How does a binder grip a surface made mostly of loops, where leucines, alanines and aromatic rings lie among small polar groups? Nonpolar surface gains from being covered, but a polar group that gives up its water needs a new partner. That is the problem posed to a nanobody by this site on the high-potential iron-sulfur protein from Comamonadaceae.

Target sequence: MVDEKEPQAVTLSYVSDASRVDKTKFPAYAAGSRCSTCALYQGAPSDASGPCPLFQGKRVAASGWCSAWAKKA

Starting nanobody: QVQLVEYGGGSVQAGGYLRLSCVASGSISDIVREGWYRQAPGKERELVASIWILGVTMYADSVKGRFTISRDNAKNTVYLQMNSLKPEDTAVYYCAARDQYGHEFNYWGQGTQVTVSS

Predicted complex (target, then binder):
């Protein structure tokens, strides 16, 4: 599991729960933006966590978010 | 602010190849994702390929296996190598970039024409 305090997580502003996204820093943040809805997320729909290639395949929380989040096509 | 300039467009025969370059300058340290879009006449602009700050790539199904996106971080340049070109690849190609504060690509180049004749 990715630790929110590791260097790459700090660089991407990763949080394990999207409710803790700093909306002052990220005013474009919108509801539904979380790892489980991200184009890069590699977990199954029912998983609580899954691999993310931005963290070298380490697991991110499905309810998490980072500043590199992208909508699925 | 970020400026993007495209190079490498032109005309080629079907089956040919082109390499596009996108040079970024300005406040580039906040960029987390870059991409190439294209727009053919009468069609909506579509994402062709994108690359993330750690080299993670994604491709549209229509170009997978034929196009390769890459980045040279020392030159702040993103490339699109386009092989096995088809007439349906004819479009204006746009370089785009997104900073960490937005959800969508918010910096765009002026576009470069790619024309593939049969």
């Amino acid at each position: 599991m990715v630790d929110e305090k590791e260097p790459q997580a700090v660089t991407l502003s990763y949080v394990s729960d999207a409710s803790r996204v700093d909306k002052t820093k990220f005013p474009a943040y919108a509801a539904g933006s979380r790892c489980s809805t991200c184009a890069l997320y590699q977990g199954a729909p029912s998983d609580a966590s899954g691999p993310c290639p931005l963290f070298q395949g380490k697991r991110v929380a499905a309810s998490g978010w980072c500043s590199a989040w992208a909508k699925k096509a | 602010q970020v400026q993007l300039v495209e190079y490498g467009g032109g005309s080629v025969q079907a089956g040919g190849y082109l390499r596009l370059s996108c040079v970024a300058s300005g406040s580039i340290s906040d960029i987390v994702r870059e991409g190439w879009y294209r727009q053919a006449p009468g069609k909506e602009r579509e994402l062709v390929a994108s690359i993330w700050i750690l080299g993670v790539t994604m491709y549209a199904d229509s170009v997978k296996g034929r196009f390769t996106i890459s980045r040279d971080n020392a030159k702040n340049t993103v490339y699109l190598q386009m092989n096995s070109l088809k007439p349906e690849d004819t479009a204006v190609y746009y370089c785009a970039a997104r900073d960490q504060y937005g959800h969508e690509f918010n910096y765009w180049g002026q576009g470069t024409q790619v024309t593939v004749s049969s």

Every structure here is predicted, and every effect on binding is computed from those models rather than measured. Residues are numbered sequentially along each chain, without an antibody numbering scheme. Each step mutates the running best, and only improvements are carried forward.

## Step 1: R33G

Does R33G, in CDR1, weaken binding?

Result: Yes, the predicted loss is large. Arg33 only grazes target Ala70, yet with glycine the binder cannot be placed reliably. So faint a contact does not explain this; perhaps glycine loosens the loop.

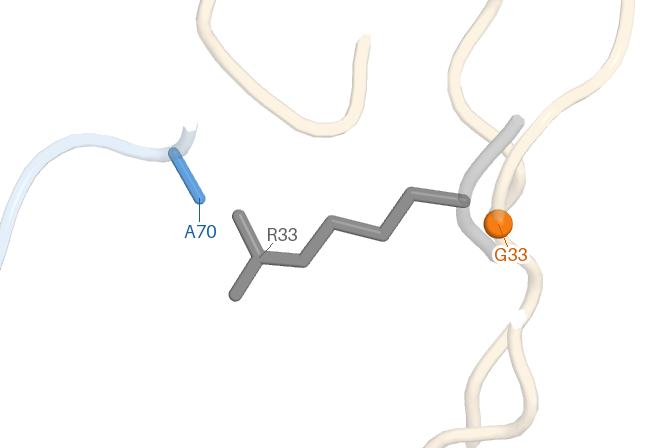
R33G beside target Ala70, with the old side chain gray, the new one orange and target residues blue. Here and below, any dashes link polar atoms that lie close in one sampled model; the description keeps to bonds found in a majority of the models.

## Step 2: M58Y

Would the nanobody bind better or worse after M58Y, in CDR2?

Result: Worse, the model suggests. Met58 rests against target Ala39, whereas tyrosine merely brushes target Ala73. A flexible chain probably fits here better than a rigid ring.

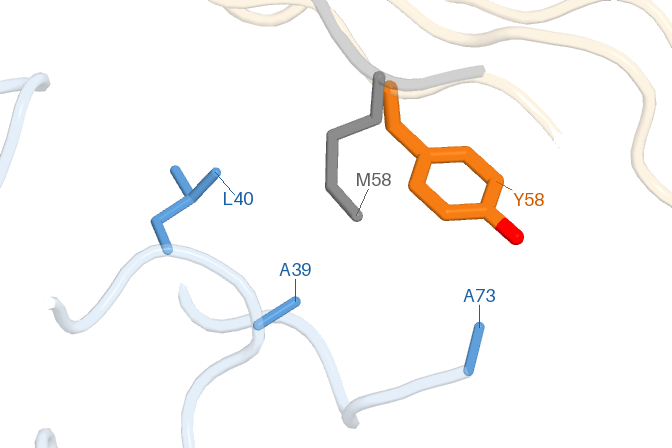
M58Y with target Ala39, Leu40 and Ala73.

## Step 3: I53S

Does I53S, in CDR2, give the target a stronger partner?

Result: No, an equivalent one is predicted. A faint touch on target Leu12 disappears, and binder Val32 leaves target Ala68, while binder Glu104 gains a salt bridge to target Lys71. These changes may offset one another.

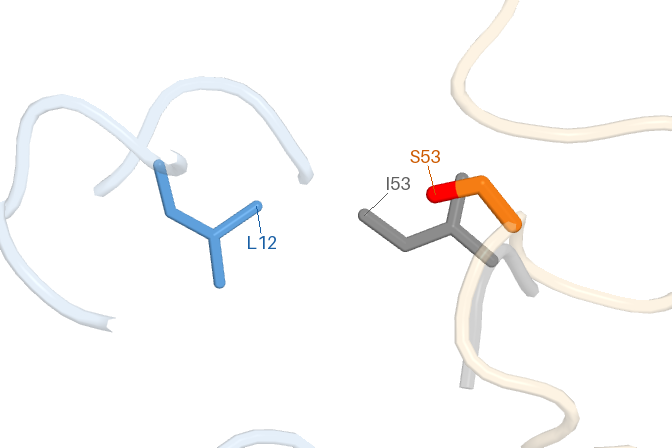
I53S with target Leu12.

## Step 4: L54R

Were the binder to carry L54R in CDR2, how would it fare?

Result: Likely on par with the running best. Binder Leu54 meets target Gln8 and the target's own Leu54. Arginine keeps only Gln8, its long carbon stem perhaps standing in for part of the leucine.

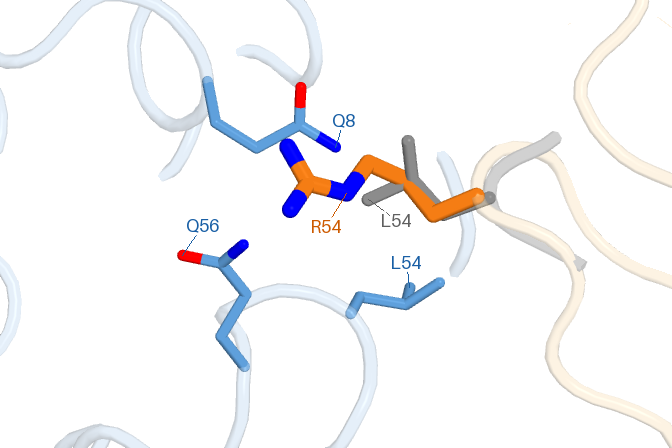
L54R with target Gln8, Leu54 and Gln56.

## Step 5: H103E

Does H103E, in CDR3, weaken binding?

Result: No, it is predicted to strengthen it. Histidine lies against target Tyr29 and Trp69. Glutamate gives up Tyr29, keeps Trp69 and hydrogen-bonds to target Ser33. A carboxylate is a good acceptor for a serine hydroxyl, which plausibly explains the gain. H103E is carried forward.

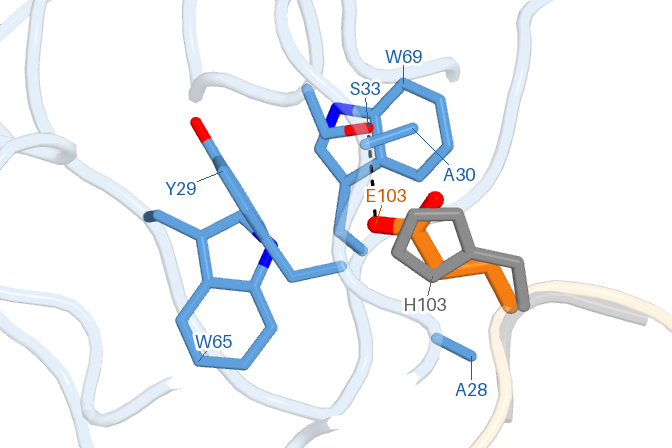
H103E with target Tyr29, Ser33, Trp69 and their neighbors.

## Step 6: Y101V

Would binding be better or worse after Y101V, in CDR3?

Result: Worse, by prediction. Tyrosine covers target Lys25 and Phe26, while the shorter valine meets target Pro27 instead. Binder Gln100 gains a hydrogen bond to target Ser67, apparently too little to replace the ring's broad contact.

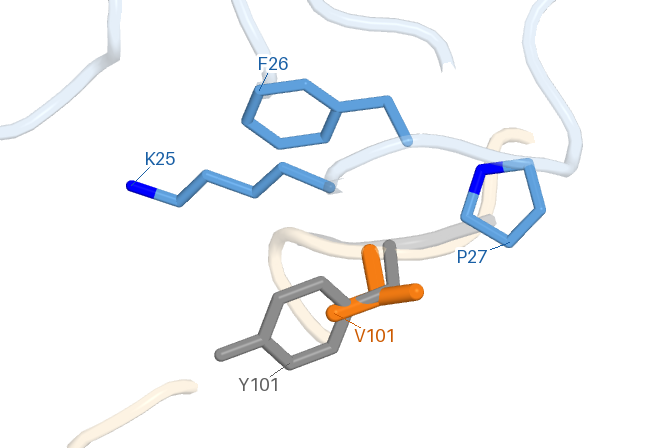
Y101V with target Lys25, Phe26 and Pro27.

## Step 7: I53V

Does I53V make a stronger partner than the running best?

Result: No, the two are computed to be equivalent. In the running best, Ile53 now sits against target Leu12. Valine, one carbon smaller, scarcely reaches it, so that contact seems to contribute little.

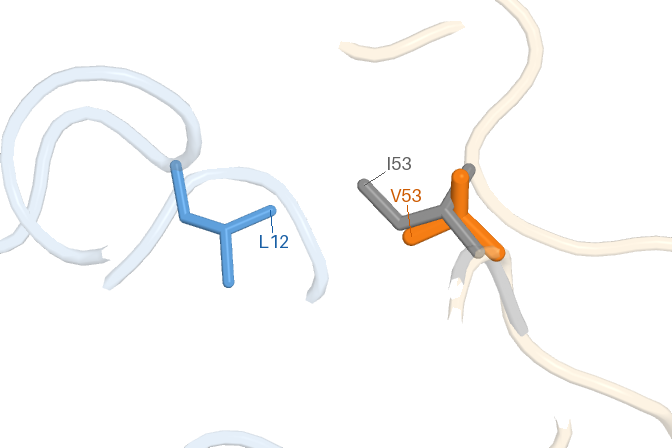
I53V with target Leu12.

## Step 8: V32R

How would the binder fare with V32R, in CDR1?

Result: Probably level with the running best. Valine skims target Ser67 and Ala68. Arginine presses on Ala68 and hydrogen-bonds to the backbone of target Thr11, while binder Arg33 settles against target Ala70. The cost of ordering and desolvating an arginine may cancel these additions.

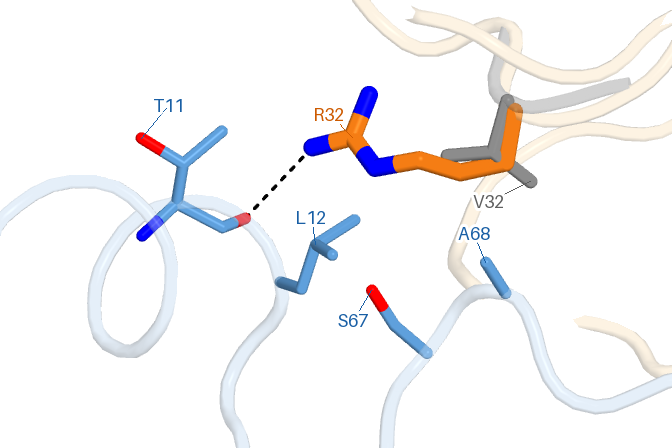
V32R with target Thr11, Leu12, Ser67 and Ala68.

## Step 9: E104D

Does E104D, in CDR3, weaken binding?

Result: No, modelled binding looks unaffected. Neither glutamate nor the shorter aspartate holds a lasting contact with the target here, and the charge stays the same.

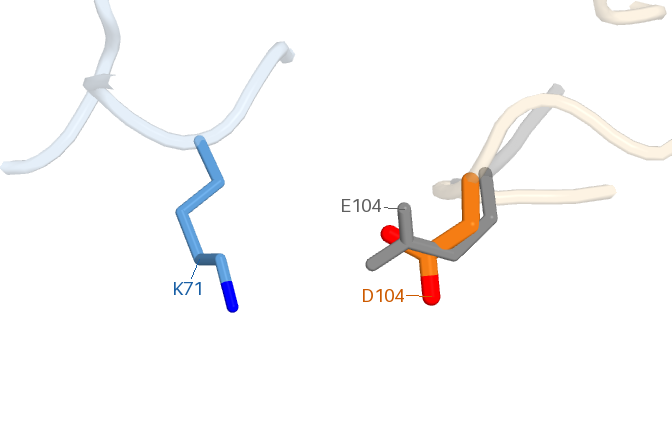
E104D with target Lys71.

## Step 10: I53W

Would the nanobody bind better or worse after I53W?

Result: Worse, in the model. Isoleucine's contact with target Leu12 gives way to a glancing one with target Thr11, and binder Leu54 loses target Gln8. Binder Glu103 does gain a hydrogen bond to the backbone of target Ala30. Since serine and valine are tolerated, the likely trouble is bulk disturbing CDR2.

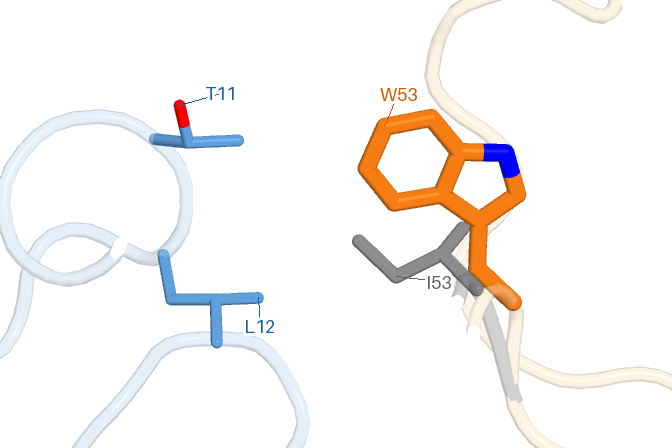
I53W with target Thr11 and Leu12.

## Step 11: G102T

Does G102T, in CDR3, offer the target a stronger partner?

Result: No, a comparable one is expected. Glycine and threonine both just brush target Ala28, so the added side chain finds nothing new to hold.

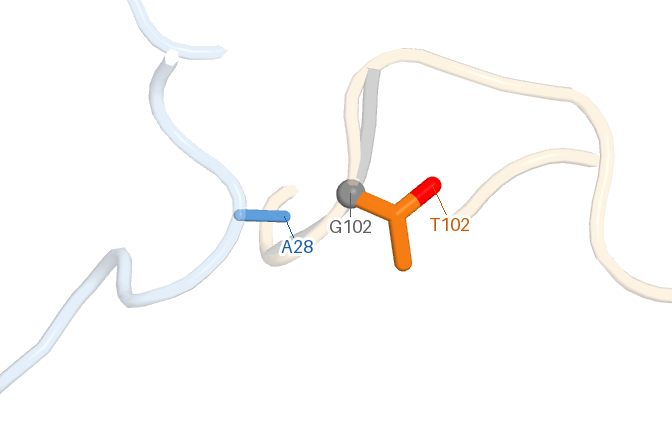
G102T with target Ala28.

## Step 12: L54F

Were the binder to carry L54F, how would it compare?

Result: Likely better than the running best. Leucine at this point rests only on target Gln8. Phenylalanine keeps that contact and reaches target Thr11, Leu12 and Leu54. Its broad ring seems to cover nonpolar surface along the target's helix that leucine leaves open. L54F joins H103E in the running best.

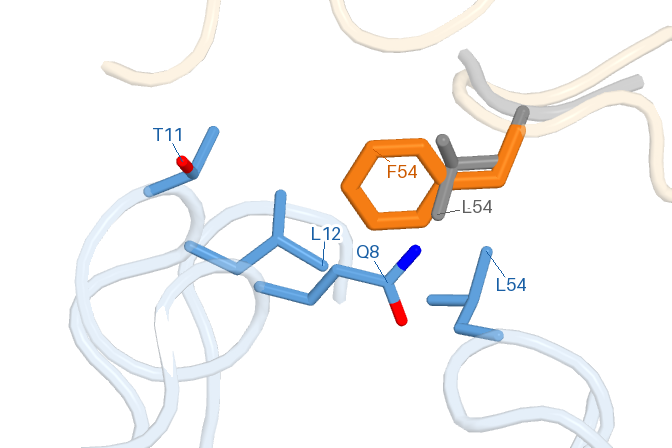
L54F with target Gln8, Thr11, Leu12 and Leu54.

## Step 13: Y101F

Does Y101F weaken binding?

Result: No, predicted binding is about the same. Both rings lie against target Lys25 and Phe26. Set beside the loss with valine, this suggests that the ring matters and the hydroxyl is dispensable.

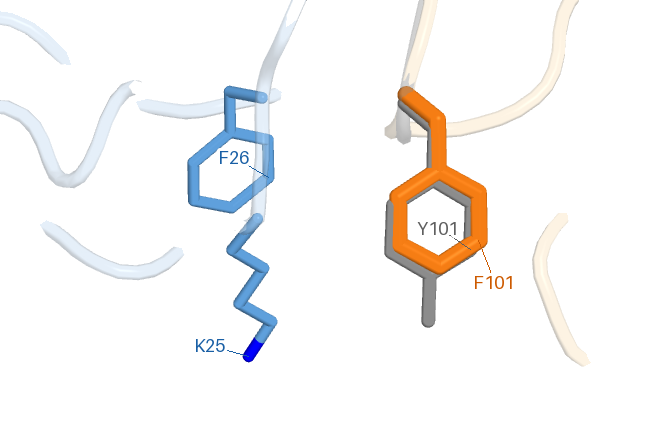
Y101F with target Lys25 and Phe26.

## Step 14: G102A

Would binding be better or worse after G102A?

Result: Neither, it is expected to be similar. Glycine lightly touches target Ala28 and Ser67, and alanine only Ala28. The extra methyl group apparently buries little.

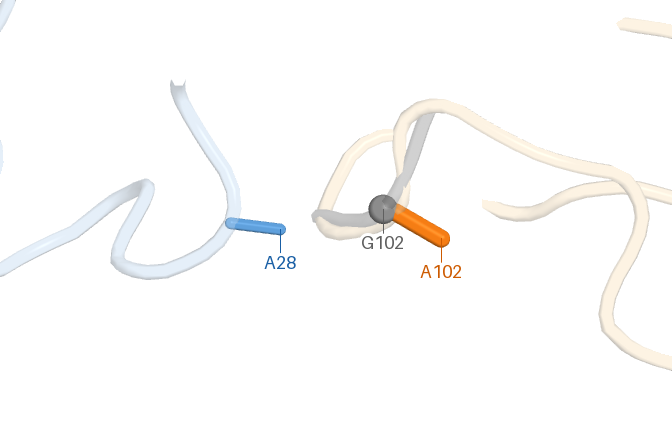
G102A with target Ala28.

## Step 15: W52F

Does W52F, in CDR2, give the target a stronger partner?

Result: Yes, a stronger one is predicted. Phenylalanine keeps tryptophan's contacts with target Leu40, Leu54 and Ala70 but loses its hydrogen bond to the backbone of target Ala68. Meanwhile binder Met58 gains contact with Leu40. The smaller ring may let this hydrophobic cluster close more snugly, outweighing the lost bond. W52F is carried forward.

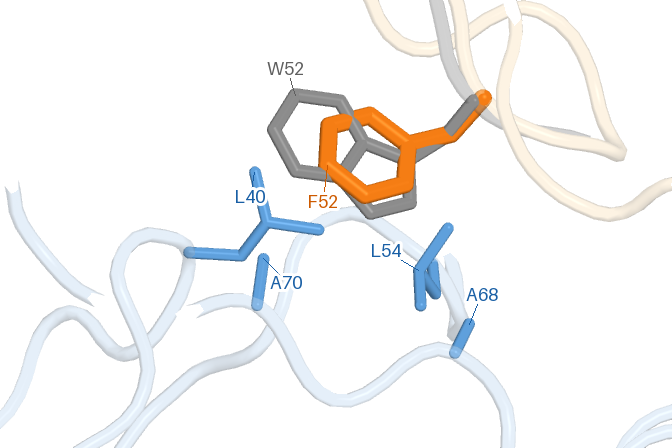
W52F with target Leu40, Leu54, Ala68 and Ala70.

## Step 16: F54N

Does F54N weaken binding?

Result: Yes, computed binding falls sharply. The ring's contacts with target Gln8, Thr11 and Leu12 vanish. Asparagine instead meets target Leu54 and hydrogen-bonds to the backbone of target Pro53, and binder Glu104 forms a salt bridge with target Lys71. Leucine, arginine and phenylalanine all reach the helix at Gln8, so leaving it uncovered is the probable cost.

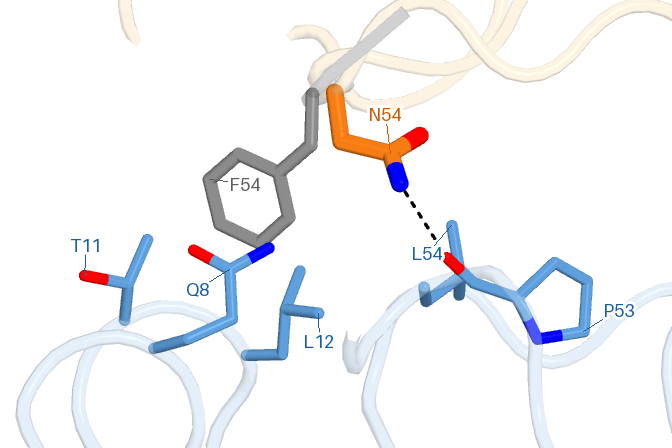
F54N with target Gln8, Thr11, Leu12, Pro53 and Leu54.

## Step 17: G102S

Would the nanobody bind better or worse after G102S?

Result: Neither, according to the prediction. Serine, like glycine, only grazes target Ala28, and its hydroxyl finds no partner on the target.

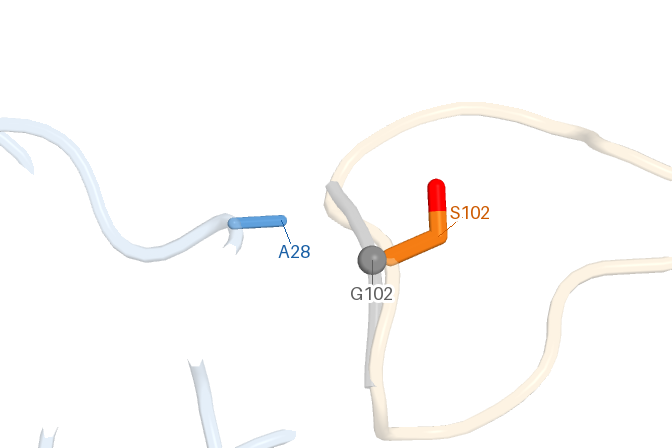
G102S with target Ala28.

## Step 18: R98L

Does R98L, in CDR3, make a stronger partner?

Result: No, a weaker one is predicted. Arginine lies against target Ala68 and hydrogen-bonds to the backbone of target Ser67 and Trp69. Leucine hardly reaches Trp69, and its side chain has no donors for backbone carbonyls, which likely accounts for the loss.

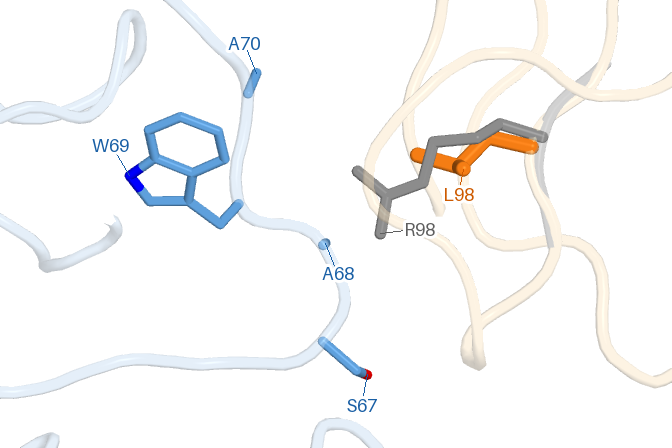
R98L with target Ser67, Ala68, Trp69 and Ala70.

## Step 19: Q100Y

Were the binder to carry Q100Y in CDR3, how would it fare?

Result: Likely worse than the running best. Glutamine skims target Thr11, Phe26 and Ser67. Tyrosine sits more firmly against target Lys25, Phe26 and Ser67, and binder Glu103 gains a hydrogen bond to target Trp65. These contacts do not explain the decline.

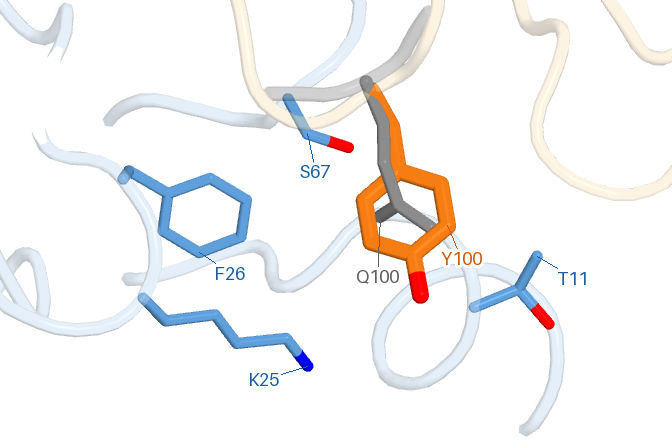
Q100Y with target Thr11, Lys25, Phe26 and Ser67.

## What the target wants

The overall best carries H103E+L54F+W52F. It is predicted to bind far better than the starting nanobody, and its interface is modelled with confidence.

Final sequence: QVQLVEYGGGSVQAGGYLRLSCVASGSISDIVREGWYRQAPGKERELVASIFIFGVTMYADSVKGRFTISRDNAKNTVYLQMNSLKPEDTAVYYCAARDQYGEEFNYWGQGTQVTVSS

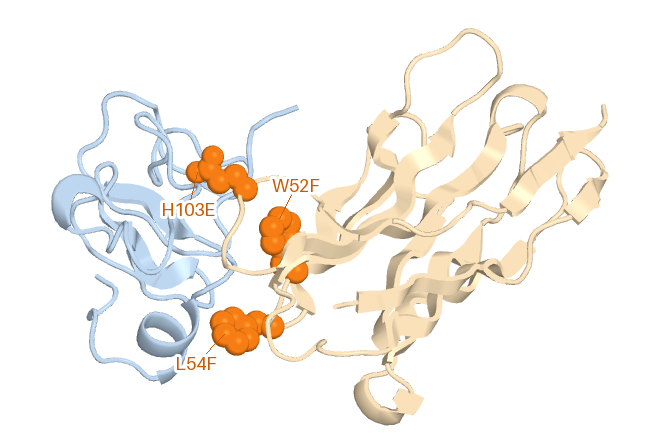
The whole final complex, with the target pale blue, the binder pale orange and the side chains of H103E+L54F+W52F as orange spheres.

In CDR2, the predictions favor well-fitted hydrophobic side chains. Binder Phe52 covers target Leu40, Leu54 and Ala70, and binder Phe54 covers the target helix at Gln8, Thr11 and Leu12. Beside them, the binder's flexible Met58 meets target Ala39 and Leu40, and its Val56, never varied, completes the patch.

In CDR3, they favor an aromatic ring at 101 against target Lys25 and Phe26, along with matched polar groups: Arg98 for the target backbone at Ser67 and Trp69, and Glu103 for target Ser33. Binder positions 32, 102 and 104 accept the substitutions tried without benefit, as 53 accepts smaller residues.

They disfavor glycine at binder position 33, asparagine at 54, leucine at 98, valine at 101, and large rings at 53, 58 and 100. Extra contacts or hydrogen bonds alone are no assurance of better predicted binding, especially when they come at the expense of existing packing.